The target was 6,7-dimethyl-8-ribityllumazine synthase from a Gammaproteobacteria bacterium.

Target sequence: MERNKTVNKNLYTILAKTGKIDLASYNKTLLDKKIIIVKSNFHNEITLSIAFDFLNSLPDDLRNVTGVIEVPGSFEIPLIIKKILQKYNPDIVLAIGCIIKGDTKHNEYLASTIINALRNLSLEFTTPIINGVLTTENTQQAIDRAGKKYRKGCEFASNAELMINQLQKLDK

Starting minibinder, 65 residues: MIIIDYKNLEELEEKLLKALKELKEEGIEHFDPDEVVIEQRLNGTVIARIYIKSVEEAIEAVEEL

In silico complex, binder last:
């Protein structure tokens, strides 16, 4: 496979290819976490890029109360989020995944199913869930969104802060 | 293990490349796959631990940015 050098690639996308990356902010308990990330390991270099941009963009006080849990693929995300919401009381959940559509409808149906499940869970538990499950036509589009061109992880961090603040205002 | 403290991503990239080149100058080329090589700390908070196999490949990867 040819390497395509672009200014769009994120540092973590590159480093994931040379070895492995362990998200040291993850710990063995999700108790008392205000932000919980549920990250798919499928297309890990892309999902790691999103997670790292998110973590690097958070204020220190929010970053210190952020937990991460990993799942094999995007299909597993809604189940794990439901278990988290039943057991813990985070202010917000971030779902991170990557679905690259092929010539078939299977990945399109998977993306639609996940989005619907995330919305239903968010309403059921009255807890915002940011949909960071990328659905793109090809790998380069996903690299662009996760990487330097669009920096979706940074956008998700900004959205997480805004939603936390809005919900706090509503609960006053 | 190399600890990189940084305040922003530009500083991280500069410090990472410098640390990798220093490893190469010291003649350190390879690590075991499960050996933690680099710990990244944003304003003192550990964000990630990176396991690399080849210093030269890591340098090449970072320089492509």
């Amino acid at each position: 496979m040819e390497r395509n050098k672009t200014v769009n690639k994120n540092l973590y996308t590159i480093l994931a290819k040379t070895g492995k990356i362990d998200l040291a902010s993850y710990n063995k308990t999700l108790l008392d976490k205000k932000i919980i990330i549920v990250k798919s390991n499928f297309h890990n270099e892309i999902t790691l890029s999103i997670a790292f941009d998110f973590l690097n963009s958070l204020p220190d006080d929010l970053r210190n109360v952020t937990g991460v849990i990993e799942v094999p693929g995007s299909f597993e995300i809604p189940l794990i989020i439901k278990k988290i919401l039943q057991k813990y009381n985070p202010d917000i959940v971030l779902a991170i995944g990557c679905i690259i559509k092929g010539d078939t409808k299977h990945n399109e149906y998977l993306a639609s199913t996940i989005i619907n499940a995330l919305r239903n869970l968010s309403l059921e538990f009255t807890t915002p869930i940011i949909n960071g499950v990328l659905t793109t036509e090809n790998t380069q589009q996903a690299i662009d969104r996760a990487g330097k061109k669009y920096r979706k992880g940074c956008e998700f961090a900004s959205n997480a802060e805004l939603m936390i603040n809005q919900l706090q205002k509503l609960d006053k | 293990m190399i600890i990189i403290d940084y305040k922003n991503l530009e500083e991280l990239e500069e410090k990472l490349l410098k640390a990798l080149k220093e490893l190469k100058e010291e003649g350190i080329e390879h690590f075991d796959p499960d050996e933690v090589v680099i710990e990244q700390r944003l304003n003192g908070t550990v964000i990630a631990r990176i396991y690399i196999k080849s210093v030269e490949e890591a340098i090449e990867a970072v320089e492509e940015l």

Every structure and every effect on binding described here came from a prediction, not a laboratory experiment.

Step 1 made the mutation L16→M in the binder's first helix, and the variant was expected to bind about as well as the starting design. L16 had rested against the target's L11 and L15. Methionine kept only L11, while the binder's I50 picked up target I21. One greasy side chain apparently stood in for another, and the starting design remained the incumbent.

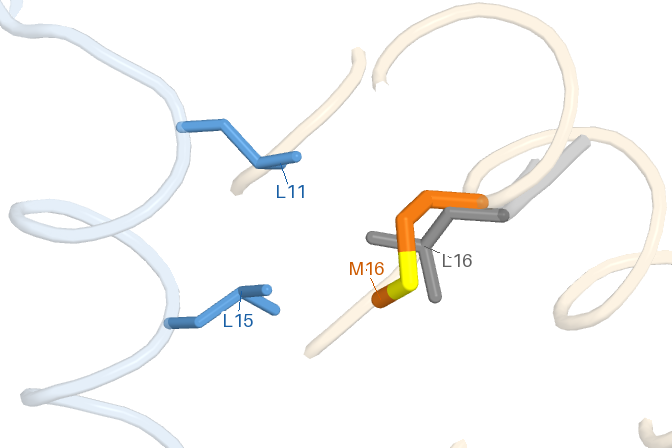
L16→M beside target L11 and L15, with the old side chain in gray, the new one in orange and target residues in blue. Dashes in these pictures mark polar contacts in a single prediction; some don't hold up in repeat predictions, and the text doesn't count them.

Step 2 tried L16→E, which also came out on par with the incumbent in predicted binding. Glutamate only grazed target I14, and the binder's L12 and L65 lost hydrophobic contacts, although its I50 again met target I21. The contacts did not explain why shedding so much packing cost nothing. The incumbent stayed.

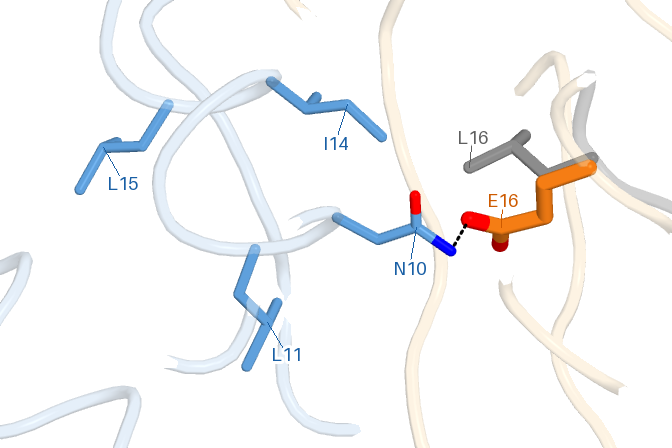
L16→E with target N10, L11, I14 and L15.

In step 3, predicted affinity after P33→D stood level with the incumbent's. Neither residue at this loop position made lasting contact with the target, and a little packing was gained and lost elsewhere. The mutation was not kept.

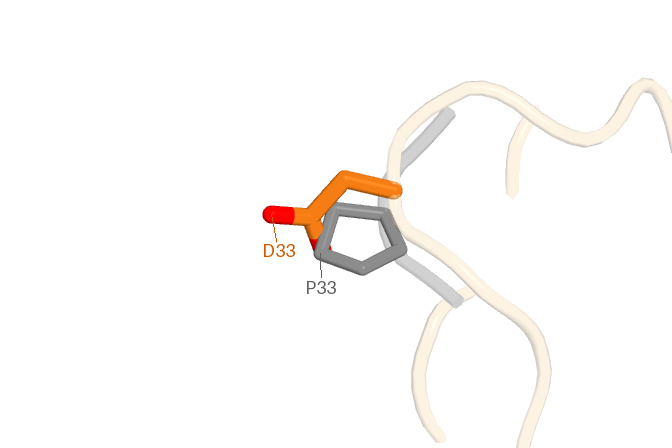
P33→D, with no target residue near enough to draw.

Step 4 combined Q40→L, I47→M and L65→K, and the predicted effect on affinity was beneficial. On the second strand, position 40 traded a hydrogen bond to target Y12 for packing against target F52. On the third, I47 had touched target F52 and R63, and the longer, flexible methionine reached Y26, L55 and N56 as well. At the binder's tail, lysine gave up leucine's contacts with target N10, L11 and I14 and merely brushed T6.

Among other shifts, the binder's L12 moved from target L11 to F52, and its E13 gained a hydrogen bond to the target's L11 backbone. Fuller hydrophobic cover around F52 was a plausible reason for the gain, though no single mutation could take the credit. All three entered the new incumbent.

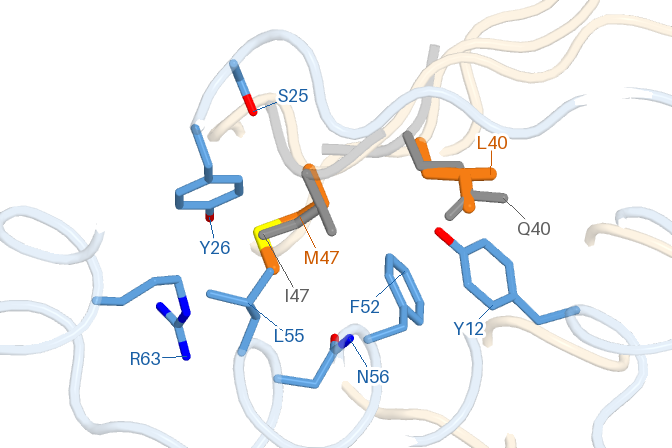
I47→M and Q40→L among target residues including Y12, Y26, F52, L55, N56 and R63.

With Y6→N in step 5, the modelled complex seemed far more loosely bound. Y6, on the binder's first strand, had both lain against target N56 and hydrogen-bonded to it. With asparagine, the binder could not be placed reliably. That side chain can also form hydrogen bonds, but probably lacked the reach and surface of the ring.

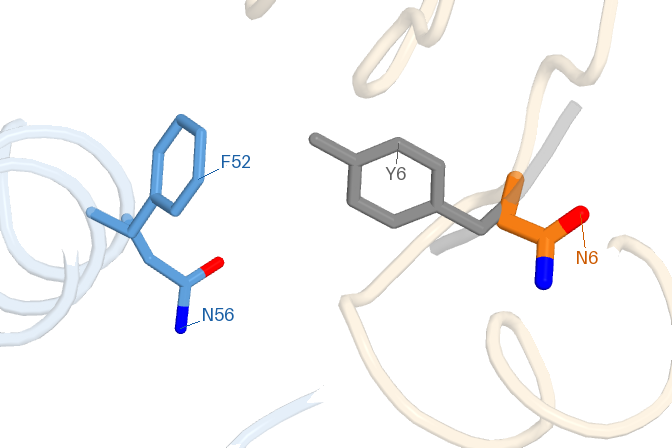
Y6→N near target F52 and N56.

With L42→E in step 6, the binder was predicted to grip the target far worse. L42, on its second strand, had only skimmed target N56 and R63, yet the variant had no dependable docked position. Such light contacts did not account for so large a loss.

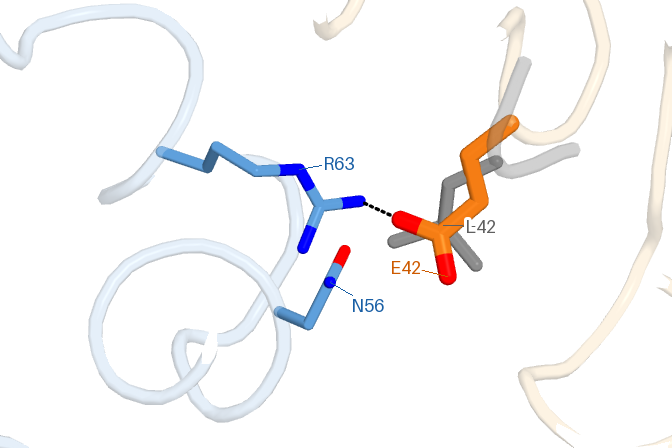
L42→E near target N56 and R63.

Given Y6→W and L40→Q in step 7, the variant was expected to fall short of the incumbent in binding. Tryptophan still leaned on target N56 but lost the hydrogen bond, and the restored glutamine left target F52 for its old bond to Y12. The binder's L12 also let go of F52. New polar contacts with target R151 and S25 evidently did not compensate, though either mutation could have caused the drop.

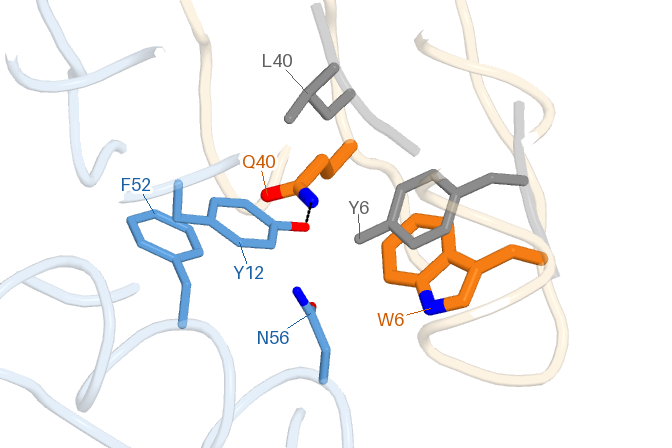
Y6→W and L40→Q with target Y12, F52 and N56.

Step 8 introduced K53→P, giving a binder predicted to be tighter than the incumbent. In the loop after the third strand, lysine had hardly reached target T18, whereas proline settled against target G19. The binder's A48 gained target F52, and its M47 lost Y26. Proline's compact ring may have suited the exposed backbone of a glycine while steadying the loop. The mutation was carried forward.

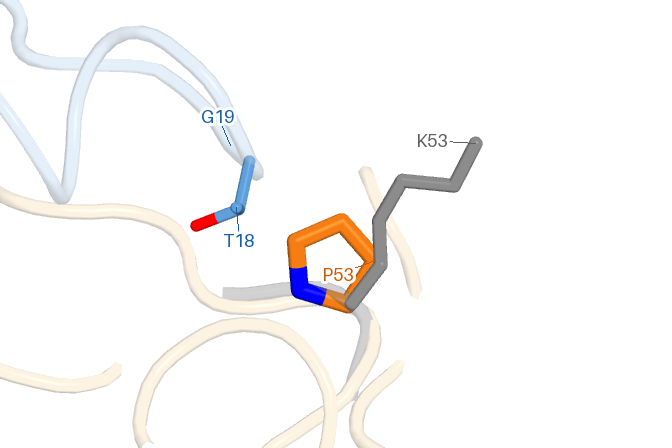
K53→P beside target T18 and G19.

In step 9, computed affinity after E13→V, L16→Y and A58→R stood far below the incumbent's. E13, on the binder's first helix, had made a salt bridge with target K148 and a hydrogen bond to the L11 backbone, and valine kept only the packing against L11. Tyrosine at 16 left target L11 and Y12, kept L15, and reached I14 and T18. On the second helix, arginine at 58 found no lasting partner where alanine had grazed target L15 and T18. The binder shifted on the target, and the blame could not be divided.

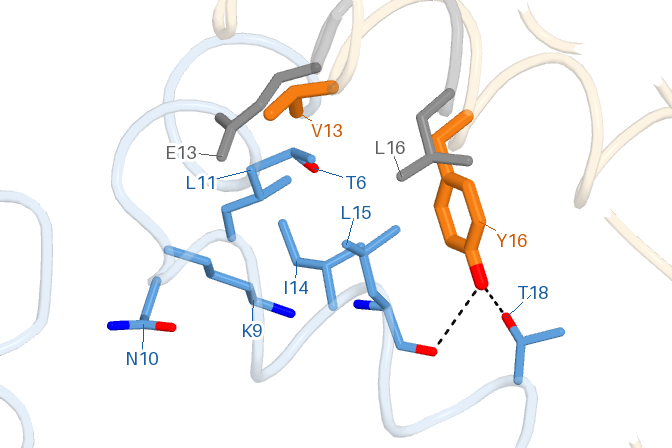
E13→V and L16→Y facing target residues including N10, L11, I14, L15 and T18.

Step 10 paired N43→K with R49→K, and the computed effect on affinity was favorable. Loop position 43 had no stable contact before or after. Position 49, on the third strand, kept its backbone hydrogen bond with target D22, which needs no particular side chain, and the binder's A48 lost target F52. These contacts left the improvement unexplained, but both lysines joined the incumbent.

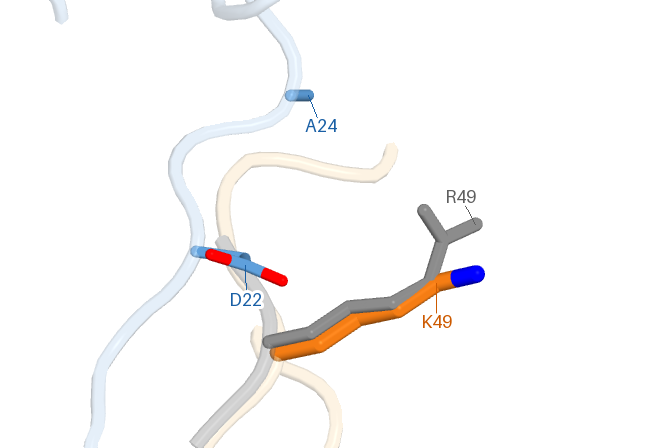
R49→K beside target D22 and A24.

With Y6→F, E57→D and K65→A in step 11, the predicted complex looked far more loosely bound, and no trustworthy arrangement emerged. Phenylalanine removed the hydroxyl available to bond with target N56. Aspartate shortened a second-helix side chain that had rested on target T18, and alanine trimmed the terminal residue, whose backbone had bonded to target T6. The missing hydroxyl fitted the earlier results at position 6, but was not tested alone.

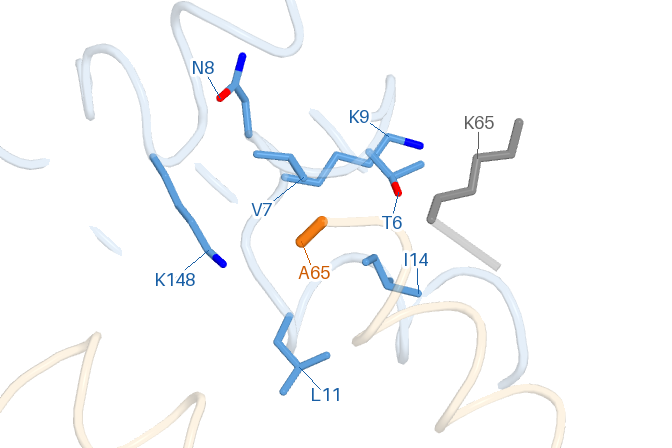
K65→A, laid onto the earlier design's pose, near target residues including T6, L11, I14 and K148.

With L17→R in step 12, the binder was expected to hold the target less well. Leucine on the first helix had scarcely met target L11. Arginine packed against it, but also brought a positive charge close to target K148, and the binder's L20 lost target L15. Repulsion may have outweighed the added contact.

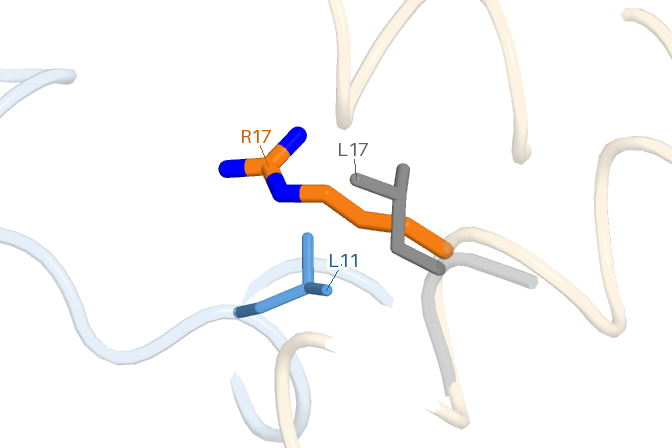
L17→R beside target L11.

Given L42→V, I50→P and Y51→P in step 13, the variant was expected to fall far short of the incumbent in binding, and it could not be docked with any certainty. On the binder's third strand, I50 had packed against target L15 and I21, while Y51 lay on target K20 and D22 and paired with K20's backbone. Proline lacks an amide hydrogen and fits poorly within strands, so two in a row probably broke that pairing. Valine, replacing a leucine that lightly touched target N56 and R63, may also have contributed.

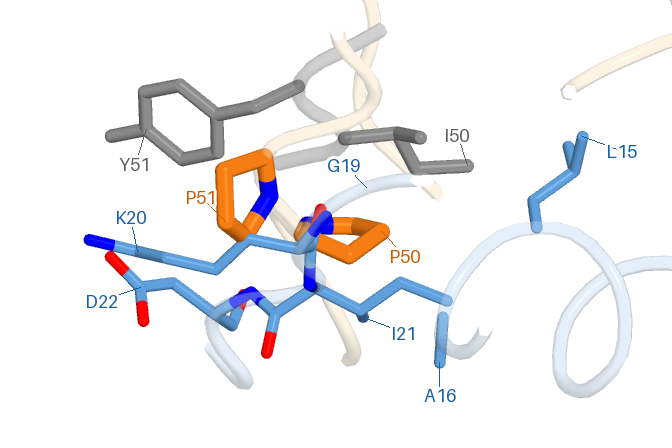
I50→P and Y51→P, laid onto the earlier design's pose, with target L15, A16 and G19 through D22.

Step 14 made P53→I, and the prediction was for a binder far looser than the incumbent. Isoleucine lost proline's fit against target G19 and, like the original lysine, only brushed T18. The binder's first helix also lost contacts with target L11 and Y12, including E13's hydrogen bond. This suggested that proline's shape and stiffness mattered more than its hydrophobicity.

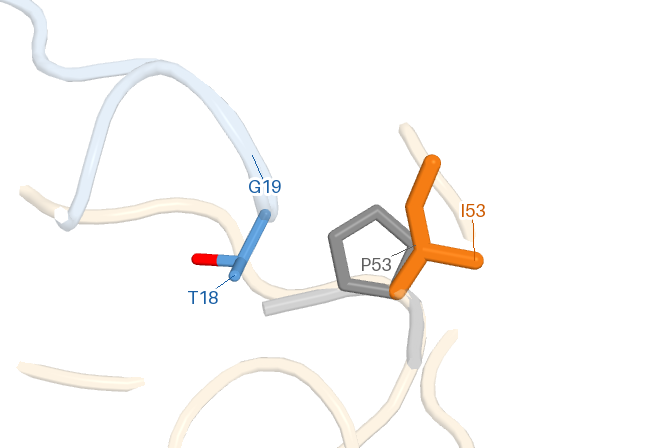
P53→I beside target T18 and G19.

In step 15, modelled affinity after E13→Y stood far below the incumbent's. Tyrosine lay against target V7, K9 and L11 and hydrogen-bonded to R151, but gave up glutamate's links to K148 and the L11 backbone. The binder shifted, gaining salt bridges elsewhere while its L12 and L16 lost packing in the target's Y12 and L15 patch. The new contacts seemed a poor exchange for the helix's original seating.

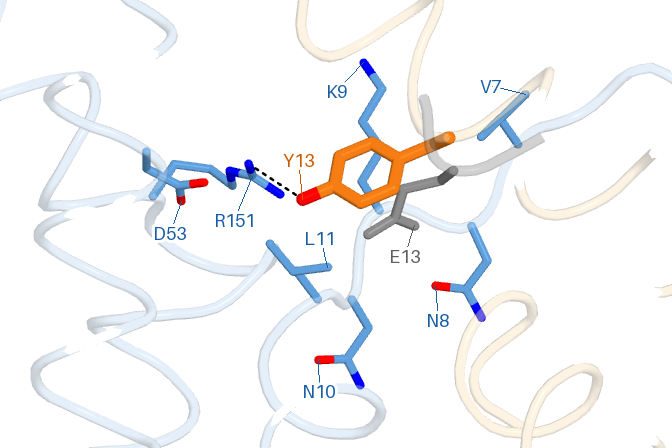
E13→Y with target V7 through L11, D53 and R151.

Step 16 brought E13→L, L16→V and L40→M together, and the predicted effect on affinity was strongly detrimental, with no reliable binding arrangement. Leucine could not make glutamate's polar bonds, valine offered less reach toward target L11, Y12 and L15, and methionine altered a side chain that had covered target F52. Losing the binder's E13 was a reasonable suspect after step 15, though not the only one.

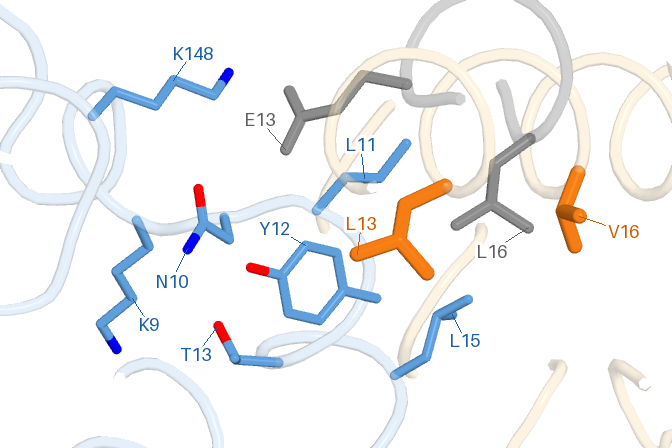
E13→L and L16→V, laid onto the earlier design's pose, near target residues including L11, Y12, L15 and K148.

With L42→H and M47→V in step 17, the computed complex seemed far more loosely bound. Histidine skimmed target N56 and R63 much as leucine had. Valine kept target F52 but lost methionine's contacts with L55, N56 and R63, along with a backbone hydrogen bond to A24. The contacts pointed toward position 47, although step 6 had shown that position 42 could matter too.

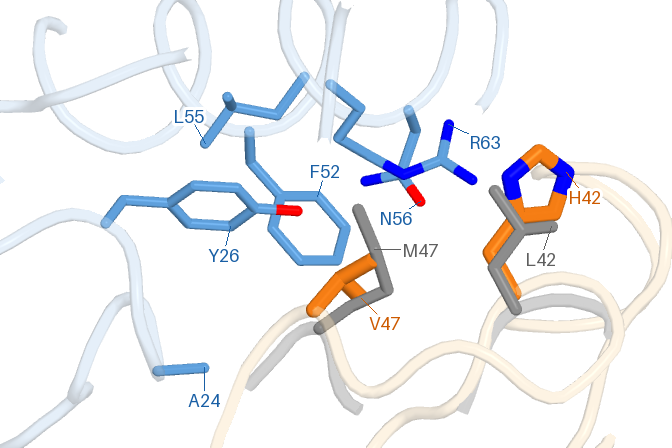
M47→V and L42→H with target A24, Y26, F52, L55, N56 and R63.

The best design overall was the incumbent from step 10, carrying Q40→L, N43→K, I47→M, R49→K, K53→P and L65→K. It was predicted to bind far better than the starting design, with a confidently modelled interface.

Final sequence: MIIIDYKNLEELEEKLLKALKELKEEGIEHFDPDEVVIELRLKGTVMAKIYIPSVEEAIEAVEEK

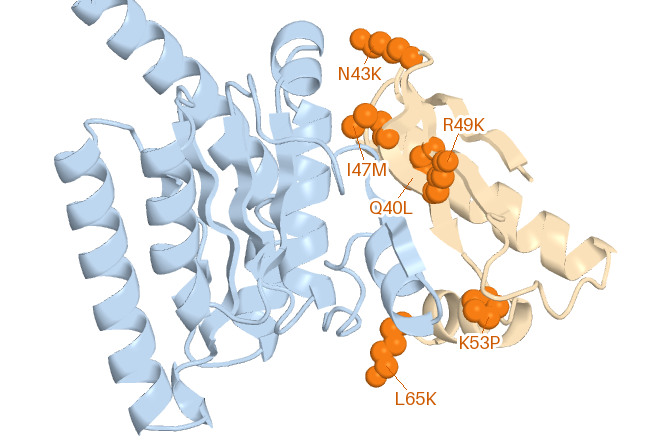
The whole final complex, with the target in pale blue, the binder in pale orange and side chains that differ from the start as orange spheres.

For this target, the predictions favored a binder whose third strand paired backbone to backbone with the target, through binder positions 47, 49 and 51 to target A24, D22 and K20. A proline just beyond, at 53, suited target G19. They also favored hydrophobic cover for target F52, supplied by the binder's L12, L40 and long, flexible M47. The binder's L16, L20, I50 and V62 covered the target's L11 and L15 patch, although position 16 tolerated methionine and even glutamate in the starting design.

Two polar anchors on the binder appeared to complete the interface: tyrosine at 6, with a ring and a hydroxyl for target N56, and glutamate at 13, for target K148 and the L11 backbone. Every variant replacing either fared worse, whether the change came alone or with others. The predictions also disfavored arginine at 17 near target K148, glutamate in place of leucine at 42 and isoleucine at 53, as well as combinations that shortened position 47 or put prolines inside the pairing strand.